# A nanobody against a helix-and-loop surface of ClpS

A surface that mixes charged, polar and hydrophobic groups poses a difficult chemical problem: a binder must cover the hydrophobic ones while replacing the hydrogen bonds that the others lose when water is displaced. The site considered here, on the ATP-dependent Clp protease adaptor ClpS from Planctomycetota, is of this kind. Its helices display glutamates and a histidine alongside phenylalanine, valine and isoleucine, next to a loop rich in aspartate and asparagine.

The target sequence is: MSDNAQKGSQQVDTRTEVAVATAPAPEQVEPRHLPQYRVILHNDDNNTFEHVILTIIQLTTLNETDAVQRTIEAHETGCALLLVTHKERAELYVEQFQSASLTVTIEPVE

The starting nanobody (VHH) sequence is: QVQLVESGGGLVQVGGSLRLSCVVSGSIFSSSLMGWYRQAPGKRREMVADILSNGNTNYAGSVKGRFTISRDNAKKTSYLQMNNVKPEDTGVYYCRLYYRGQYWGQGTQVTVSS

Predicted structure:
């Protein structure tokens, strides 16, 4: 799928660190495969759908439509992919979701 | 026990309007996600619309701008207002409620005719 534009969210930089748009030169011709991790939400029977949906919106850049879809998918199939990111951020998601009483696991994309 | 009962289905002409209702019996309505799904002949059941307890709504692209979901927490009722209906809207419409588990109604038939 060549249409990879995520609608909406670009993270707002903290402080004065603007996104570094380096000068116009494309840096690399060959794509690099960096280790990526899937962040996977698991169903549970204790939390309400609304708690799950709002937590996803609070912790991730998913919009409400996508958060609802992922919450329903997790309930119907047992789990749902939330996003893919690098290892440190994926590990932080596990901790953040656990603090909201939700179960998230990570696995390498490989 | 939670039970969902849909009503309001029937025959409607292309371009016309119809309002579906789903009455929920039980005590968990006020903290629940309510939804409407539909199943056309020969197709899989698909999401049409949903509404959170705070009133936020989501719609399938095929119905956006034509259908409106709403809820009345005092009456424990979810509504699907179907406007400007098209032949592809024909199918069985199911009410769905999510709280900690999920619940389905029995469905109500909507048939769009020219």
């Amino acid at each position: 799928m060549s249409d990879n534009a995520q609608k909406g969210s670009q993270q707002v930089d903290t402080r004065t660190e603007v996104a570094v748009a380096t000068a116009p030169a494309p840096e690399q011709v060959e794509p690099r495969h960096l280790p990526q991790y899937r962040v996977i939400l698991h169903n549970d029977d204790n939390n309400t759908f609304e708690h799950v949906i709002l937590t996803i919106i609070q912790l991730t850049t998913l919009n409400e439509t996508d958060a609802v879809q992922r919450t329903i998918e997790a309930h119907e199939t047992g789990c749902a992919l939330l996003l893919v990111t690098h290892k440190e951020r994926a590990e932080l998601y596990v901790e953040q979701f656990q603090s909201a009483s939700l179960t998230v696991t990570i696995e390498p994309v490989e | 026990q939670v039970q969902l009962v849909e009503s309001g289905g029937g025959l409607v002409q292309v371009g016309g309007s119809l309002r579906l209702s789903c009455v929920v019996s039980g005590s968990i309505f006020s903290s629940s996600l309510m939804g409407w799904y539909r199943q056309a002949p020969g197709k899989r059941r698909e999401m049409v619309a949903d509404i959170l307890s705070n009133g936020n709504t989501n719609y399938a692209g095929s119905v956006k701008g034509r259908f409106t979901i709403s809820r009345d927490n005092a009456k424990k009722t979810s509504y699907l207002q179907m406007n400007n209906v098209k032949p592809e809207d024909t199918g069985v419409y199911y009410c769905r409620l999510y709280y900690r588990g999920q619940y389905w109604g029995q469905g109500t038939q909507v048939t769009v005719s020219s």

All structures and effects on binding described here are computed, and none has been tested by experiment. Residues are numbered sequentially along each chain, without an antibody numbering scheme. Each mutant is made from, and compared with, the running best, which is initially the starting nanobody.

## Contacts of the binder's CDR2 and CDR3 loops

The model indicates that mutating serine 53 to asparagine, in the binder's CDR2, weakens the interface. Ser53 hydrogen-bonds to the target's Glu50 through both its backbone and its side chain. A longer amide may fit this arrangement poorly, although the mutant cannot be placed reliably on the target and its contacts are unknown. Serine is retained.

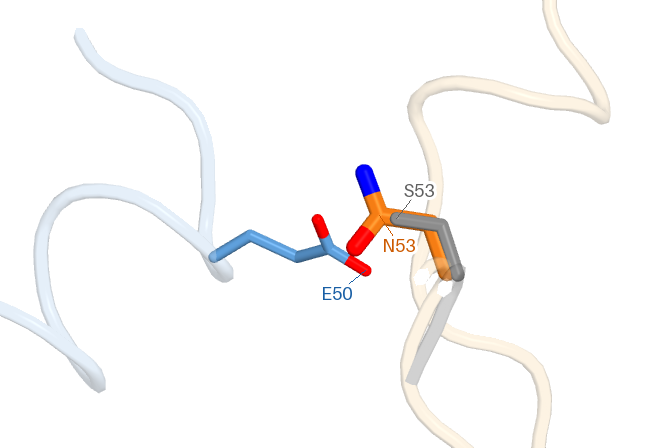
Serine 53 to asparagine, laid onto the earlier design's pose beside target Glu50, with the old side chain gray, the new one orange and the target blue. Here and below, any dashes link polar atoms that lie close in one sampled model; the text counts only contacts that most of the models share.

When tyrosine 99 to arginine is introduced in CDR3, the predicted complex is about as tight as before. Both residues pack against the target's Thr48 and form a backbone-to-backbone hydrogen bond with its Phe49. The long arginine side chain can apparently stand in for the ring, but it brings no advantage, and tyrosine stays.

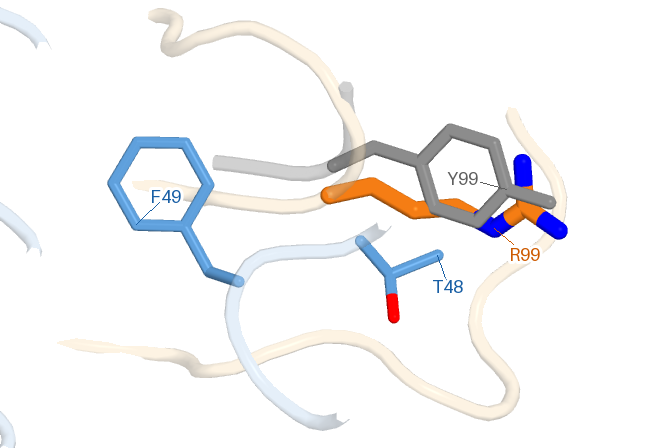
Tyrosine 99 to arginine, with target Thr48 and Phe49.

For aspartate 50 to tryptophan, in CDR2, the prediction is that binding rises. The aspartate only grazes the target's Val68, whereas the indole rests against both Thr65 and Val68. Replacing a short charged group with a broad ring plausibly buries their methyl groups, enough to outweigh the loss of packing between binder Leu52 and target Glu50. This mutant becomes the running best.

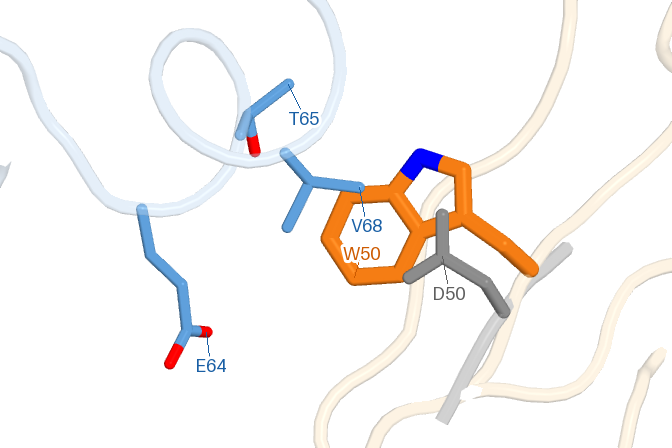
Aspartate 50 to tryptophan, with target Glu64, Thr65 and Val68.

If we introduce tyrosine 99 to isoleucine, we expect looser binding. The backbone hydrogen bond to target Phe49 survives, but the packing against target Thr48 disappears. A shorter side chain that branches near the backbone probably cannot cover the threonine as tyrosine and arginine do, and the mutation is dropped.

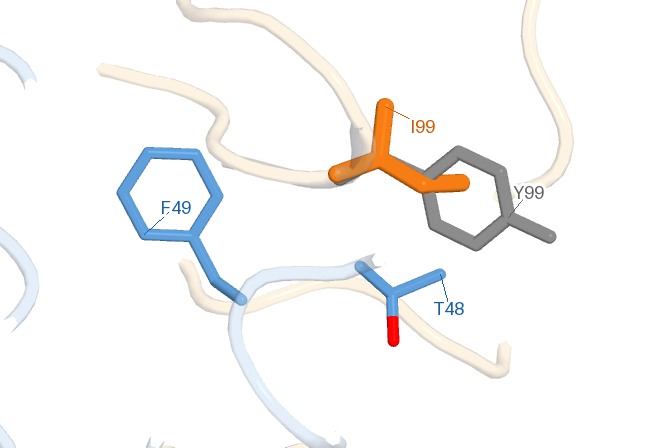
Tyrosine 99 to isoleucine, with target Thr48 and Phe49.

Glycine 101 to serine, when placed in the running best, appears favorable to predicted binding. The contacts do not explain why, since either residue at this CDR3 position only skims the target's Phe49 and His75. Serine allows fewer backbone conformations than glycine and might steady the loop, but this is conjecture. The running best now carries Trp50 and Ser101.

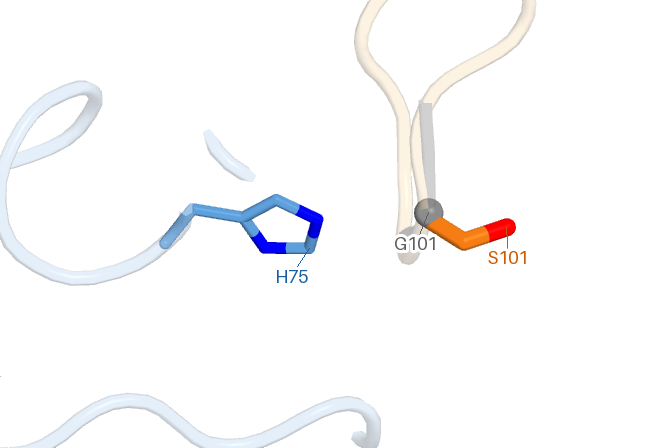
Glycine 101 to serine, with target His75.

Tyrosine 99 to isoleucine, repeated in this new background, is computed to be a large impairment. Once more the binder keeps its backbone bond to target Phe49 and loses its packing against target Thr48. The contacts do not show why the penalty is now greater. Tyr99 remains in the binder.

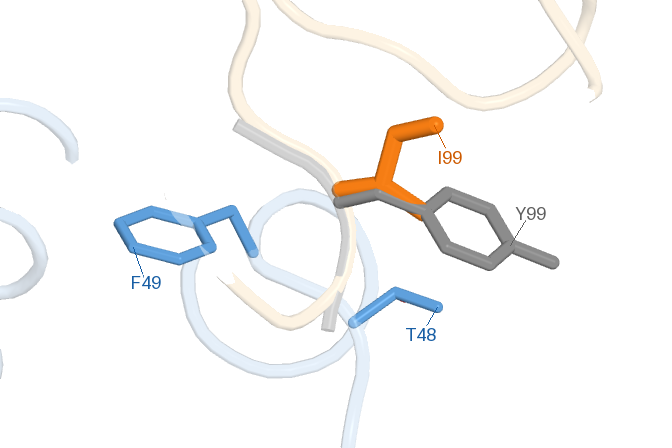
Tyrosine 99 to isoleucine in the Ser101 binder, with target Thr48 and Phe49.

## The target's helical face and Thr48

According to the model, leucine 52 to isoleucine, in CDR2, greatly weakens the interface. Both isomers lie against the target's Glu64, and binder Leu33 even gains contact with target Val68. However, the neighboring binder residue, Ser53, loses its backbone hydrogen bond to target Glu50. Moving the branch closer to the main chain may shift the loop enough to break that bond, so leucine is kept.

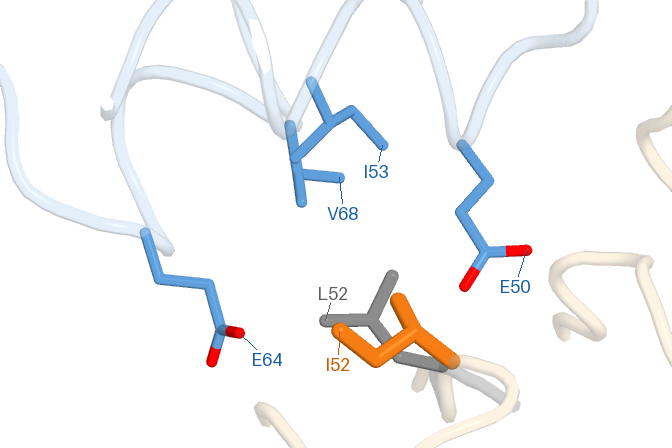
Leucine 52 to isoleucine, with target Glu50, Ile53, Glu64 and Val68.

When tyrosine 99 to alanine is introduced, the modeled complex is much weaker. The backbone bond to target Phe49 persists, but a methyl group does not preserve the packing against target Thr48. The losses also spread: binder Arg100 no longer packs against target Asn46 and Thr48, nor binder Leu52 against target Glu64. The tyrosine, which is retained, may therefore help to position other parts of the interface.

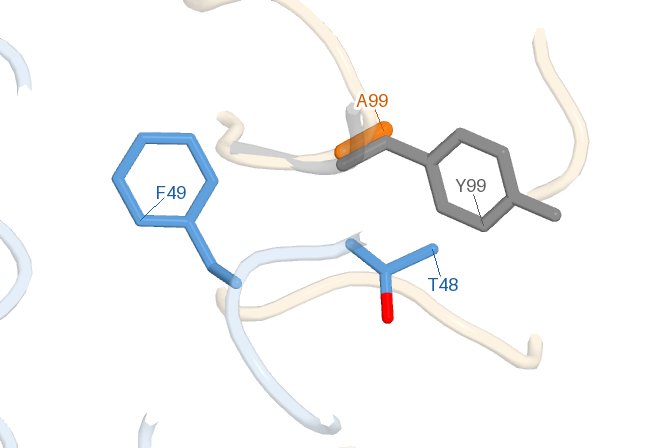
Tyrosine 99 to alanine, with target Thr48 and Phe49.

For asparagine 58 to histidine, in CDR2, predicted binding is essentially flat. Binder Asn58 hydrogen-bonds to target Thr65 in the starting design but makes only marginal contact in the running best. Histidine restores a hydrogen bond and adds packing there, perhaps gaining no more than it costs to strip water from these polar groups. The mutation is not carried forward.

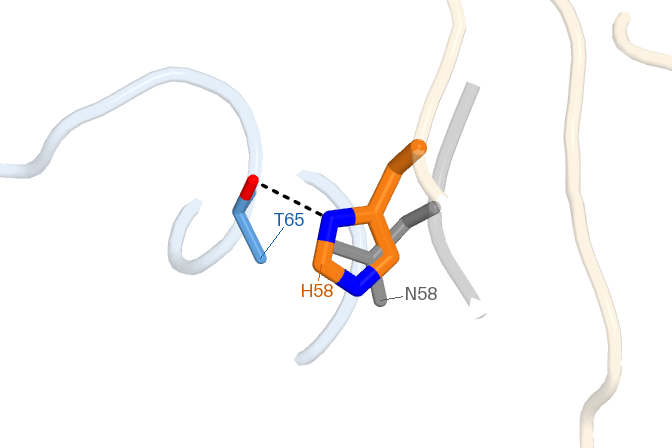
Asparagine 58 to histidine, with target Thr65.

If we revert tryptophan 50 to aspartate, we expect much looser binding. Packing against the target's Thr65 and Val68 gives way to a glancing contact with Val68. The reversal supports the inference that covering this patch is valuable, and tryptophan stays.

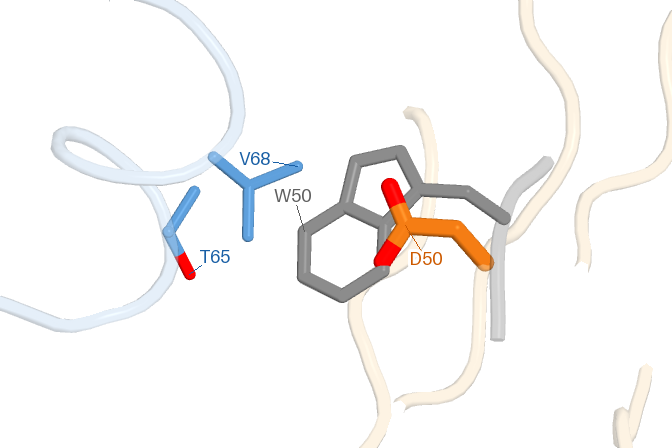
Tryptophan 50 to aspartate, with target Thr65 and Val68.

Tyrosine 99 to leucine seems, in the model, unfavorable to binding. Like isoleucine and alanine, leucine keeps the backbone bond to target Phe49 but fails to pack against target Thr48, and a new hydrogen bond from binder Gln102 to target His75 does not compensate. Since arginine is tolerated here, reach appears to matter more than hydrophobicity. The running best is unchanged.

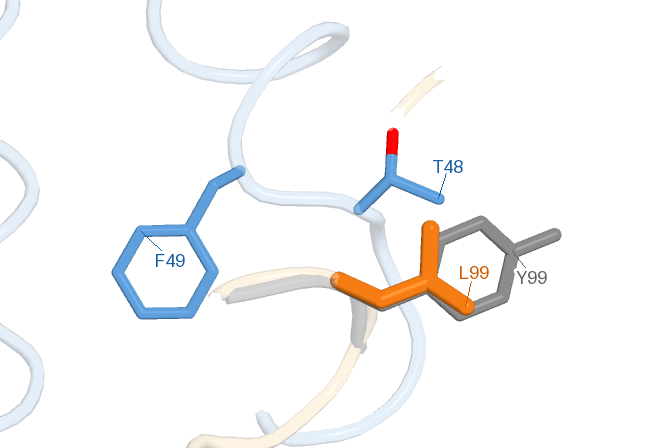
Tyrosine 99 to leucine, with target Thr48 and Phe49.

## The target's polar loop and Glu50

Arginine 100 to leucine, in CDR3, is predicted to be a severe impairment. The arginine hydrogen-bonds to the backbone of target Asn46 and packs against Asn46 and Thr48. Leucine keeps that packing and extends it to target Asn47, but its side chain has no donor and the hydrogen bond is lost. Nonpolar contact alone seems insufficient on this loop, and arginine is kept.

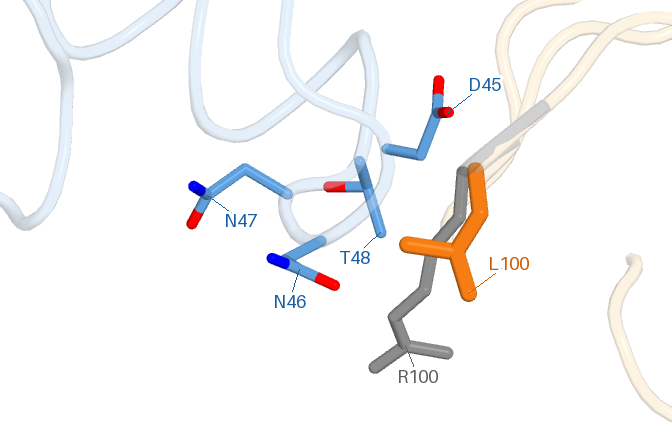
Arginine 100 to leucine, with target Asp45, Asn46, Asn47 and Thr48.

The model finds that serine 53 to aspartate sharply weakens the interface. The serine's hydrogen bonds to target Glu50 are replaced by the close approach of one carboxylate to another. Lost bonding and charge repulsion probably both contribute, and a new hydrogen bond from binder Ser31 to the same glutamate does not rescue the mutant. It is discarded.

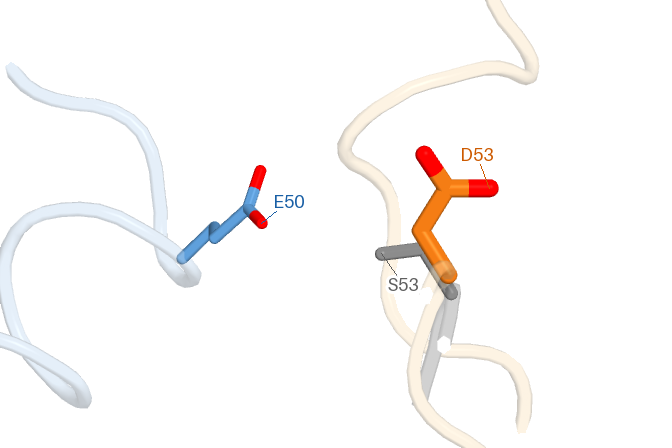
Serine 53 to aspartate, with target Glu50.

With arginine 100 to histidine introduced, the computed complex is far weaker. Histidine preserves the hydrogen bond to the backbone of target Asn46 and the contact with Thr48, but no longer packs against Asn46. Together with the leucine mutant, this suggests that the position needs bonding and packing at once. Arginine, which stays, may also benefit from its positive charge near an acidic loop.

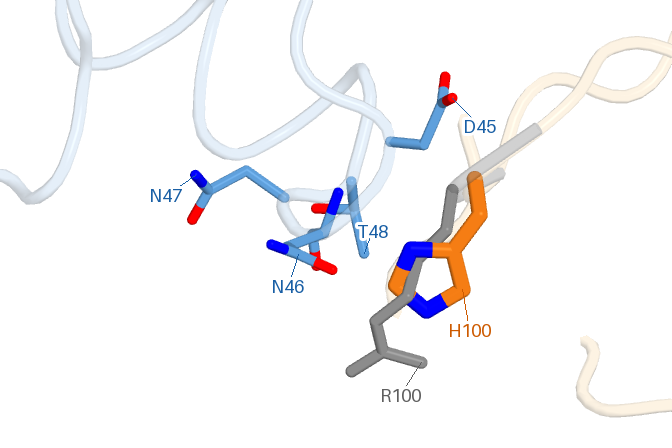
Arginine 100 to histidine, with target Asp45, Asn46, Asn47 and Thr48.

For arginine 100 to serine, the prediction is a steep fall in binding. Serine makes only faint contact with the target from Asp44 to Phe49 and at His75, retaining neither the hydrogen bond nor the packing. It is presumably too short to engage the loop, and the running best keeps its arginine.

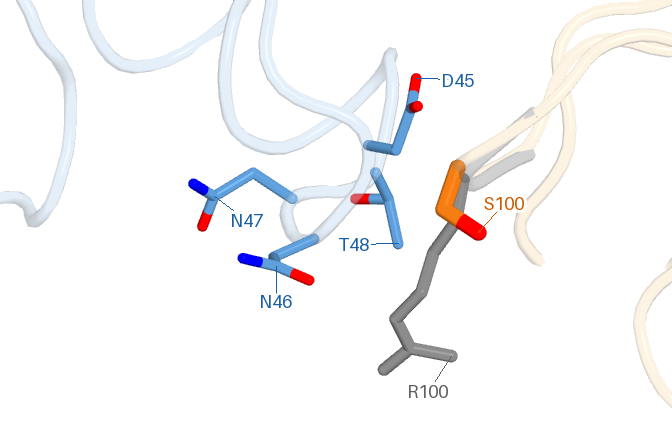
Arginine 100 to serine, with target Asp45, Asn46, Asn47 and Thr48.

## The target surface from Glu64 to His75

If we introduce serine 101 to proline, we expect far looser binding. The serine only brushes the target's Phe49 and His75, and the mutant has no dependable bound structure from which to read contacts. Proline removes a backbone NH and restricts the main chain, so it may distort CDR3. Serine is retained.

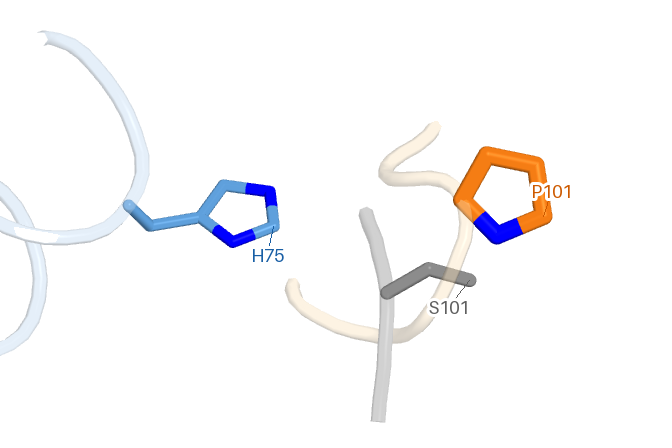
Serine 101 to proline, with target His75.

Glutamine 102 to serine, placed in the running best, appears strongly favorable to modeled binding. Glutamine at this CDR3 position packs against the target's His75, while serine keeps that contact and adds a hydrogen bond. A short hydroxyl side chain may meet the imidazole with less loss of freedom than a long, flexible amide. This mutant becomes the running best, adding Ser102 to Trp50 and Ser101.

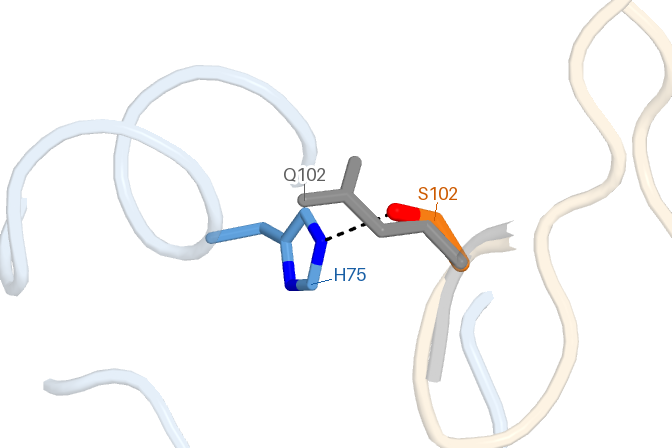
Glutamine 102 to serine, with target His75.

Asparagine 54 to serine, in CDR2, is predicted to make little difference. The asparagine scarcely reaches target Glu64, and the serine has no persistent contact with the target, consistent with a position at the margin of the interface. The mutation is not adopted.

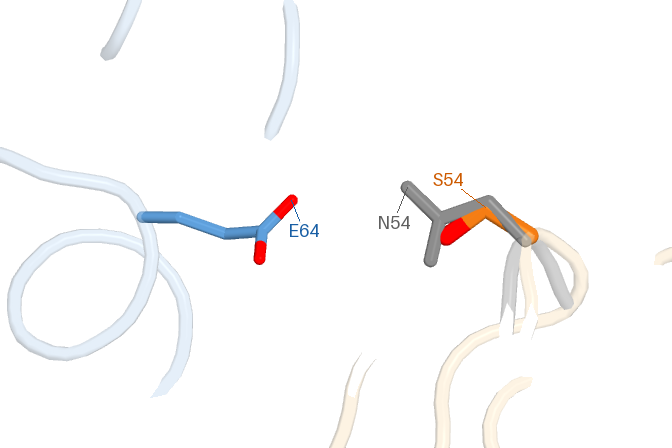
Asparagine 54 to serine, with target Glu64.

The model indicates that tryptophan 50 to aspartate, now made in the binder carrying Ser102, again greatly weakens the interface. The ring's packing against target Thr65 and Val68 is lost, and binder Leu52 also loses the contact it now makes with Val68. Binder Asn58 gains packing against target Thr65 without making up the deficit. The gain in CDR3 evidently does not make the tryptophan dispensable, and it is kept.

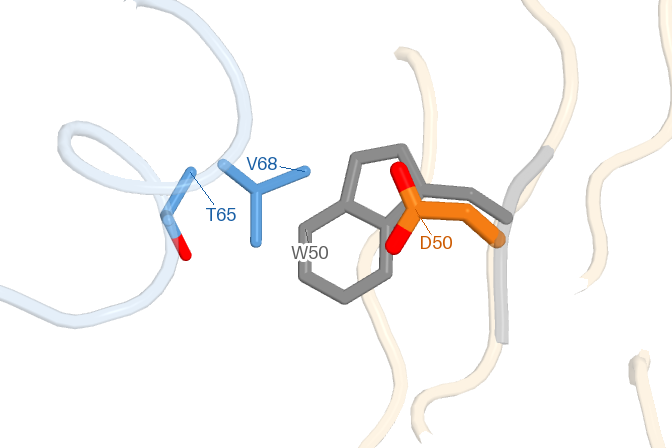
Tryptophan 50 to aspartate in the Ser102 binder, with target Thr65 and Val68.

## The interface as a whole

The best design overall combines aspartate 50 to tryptophan, glycine 101 to serine and glutamine 102 to serine. It is predicted to bind far better than the starting nanobody, and its interface is modeled with confidence.

Its sequence is: QVQLVESGGGLVQVGGSLRLSCVVSGSIFSSSLMGWYRQAPGKRREMVAWILSNGNTNYAGSVKGRFTISRDNAKKTSYLQMNNVKPEDTGVYYCRLYYRSSYWGQGTQVTVSS

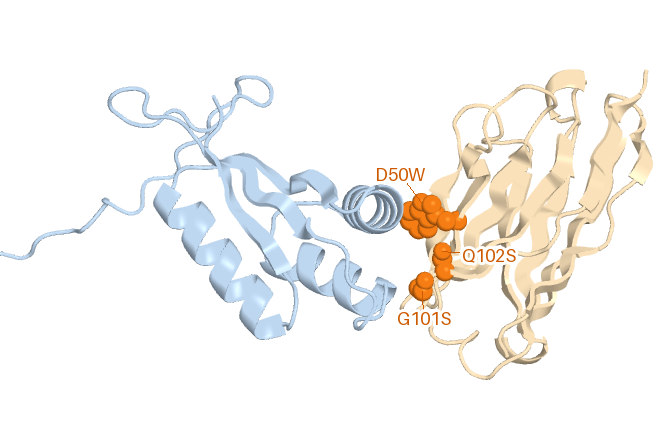
The final complex, with the target pale blue, the binder pale orange and the side chains that differ from the start as orange spheres.

In CDR2, the predictions favor a broad ring at binder position 50, where tryptophan covers target Thr65 and Val68, and leucine at 52, against target Glu64 and Val68. Position 53 is best served by a small, neutral hydrogen-bond donor, serine, facing target Glu50.

In CDR3, they favor tyrosine or arginine at binder position 99 to reach target Thr48, and arginine at 100 to both bond with and pack against target Asn46. Serine is preferred at 101, for reasons the contacts leave open, and at 102, where it hydrogen-bonds to target His75.

Other contacts in the final model are untested by mutation. Binder Leu33 lies against target Ile72, and binder Tyr98 against target Phe49 and Ile72. Binder Asn56 hydrogen-bonds to target Glu64, and binder Arg96 forms a salt bridge with target Glu76.

The predictions disfavor aspartate at binder positions 50 and 53, asparagine at 53, isoleucine at 52, aliphatic residues at 99, shorter replacements for arginine at 100, and proline at 101. Overall, they favor a binder that covers the nonpolar patch on the target's helix while preserving the hydrogen bonds and close packing around it.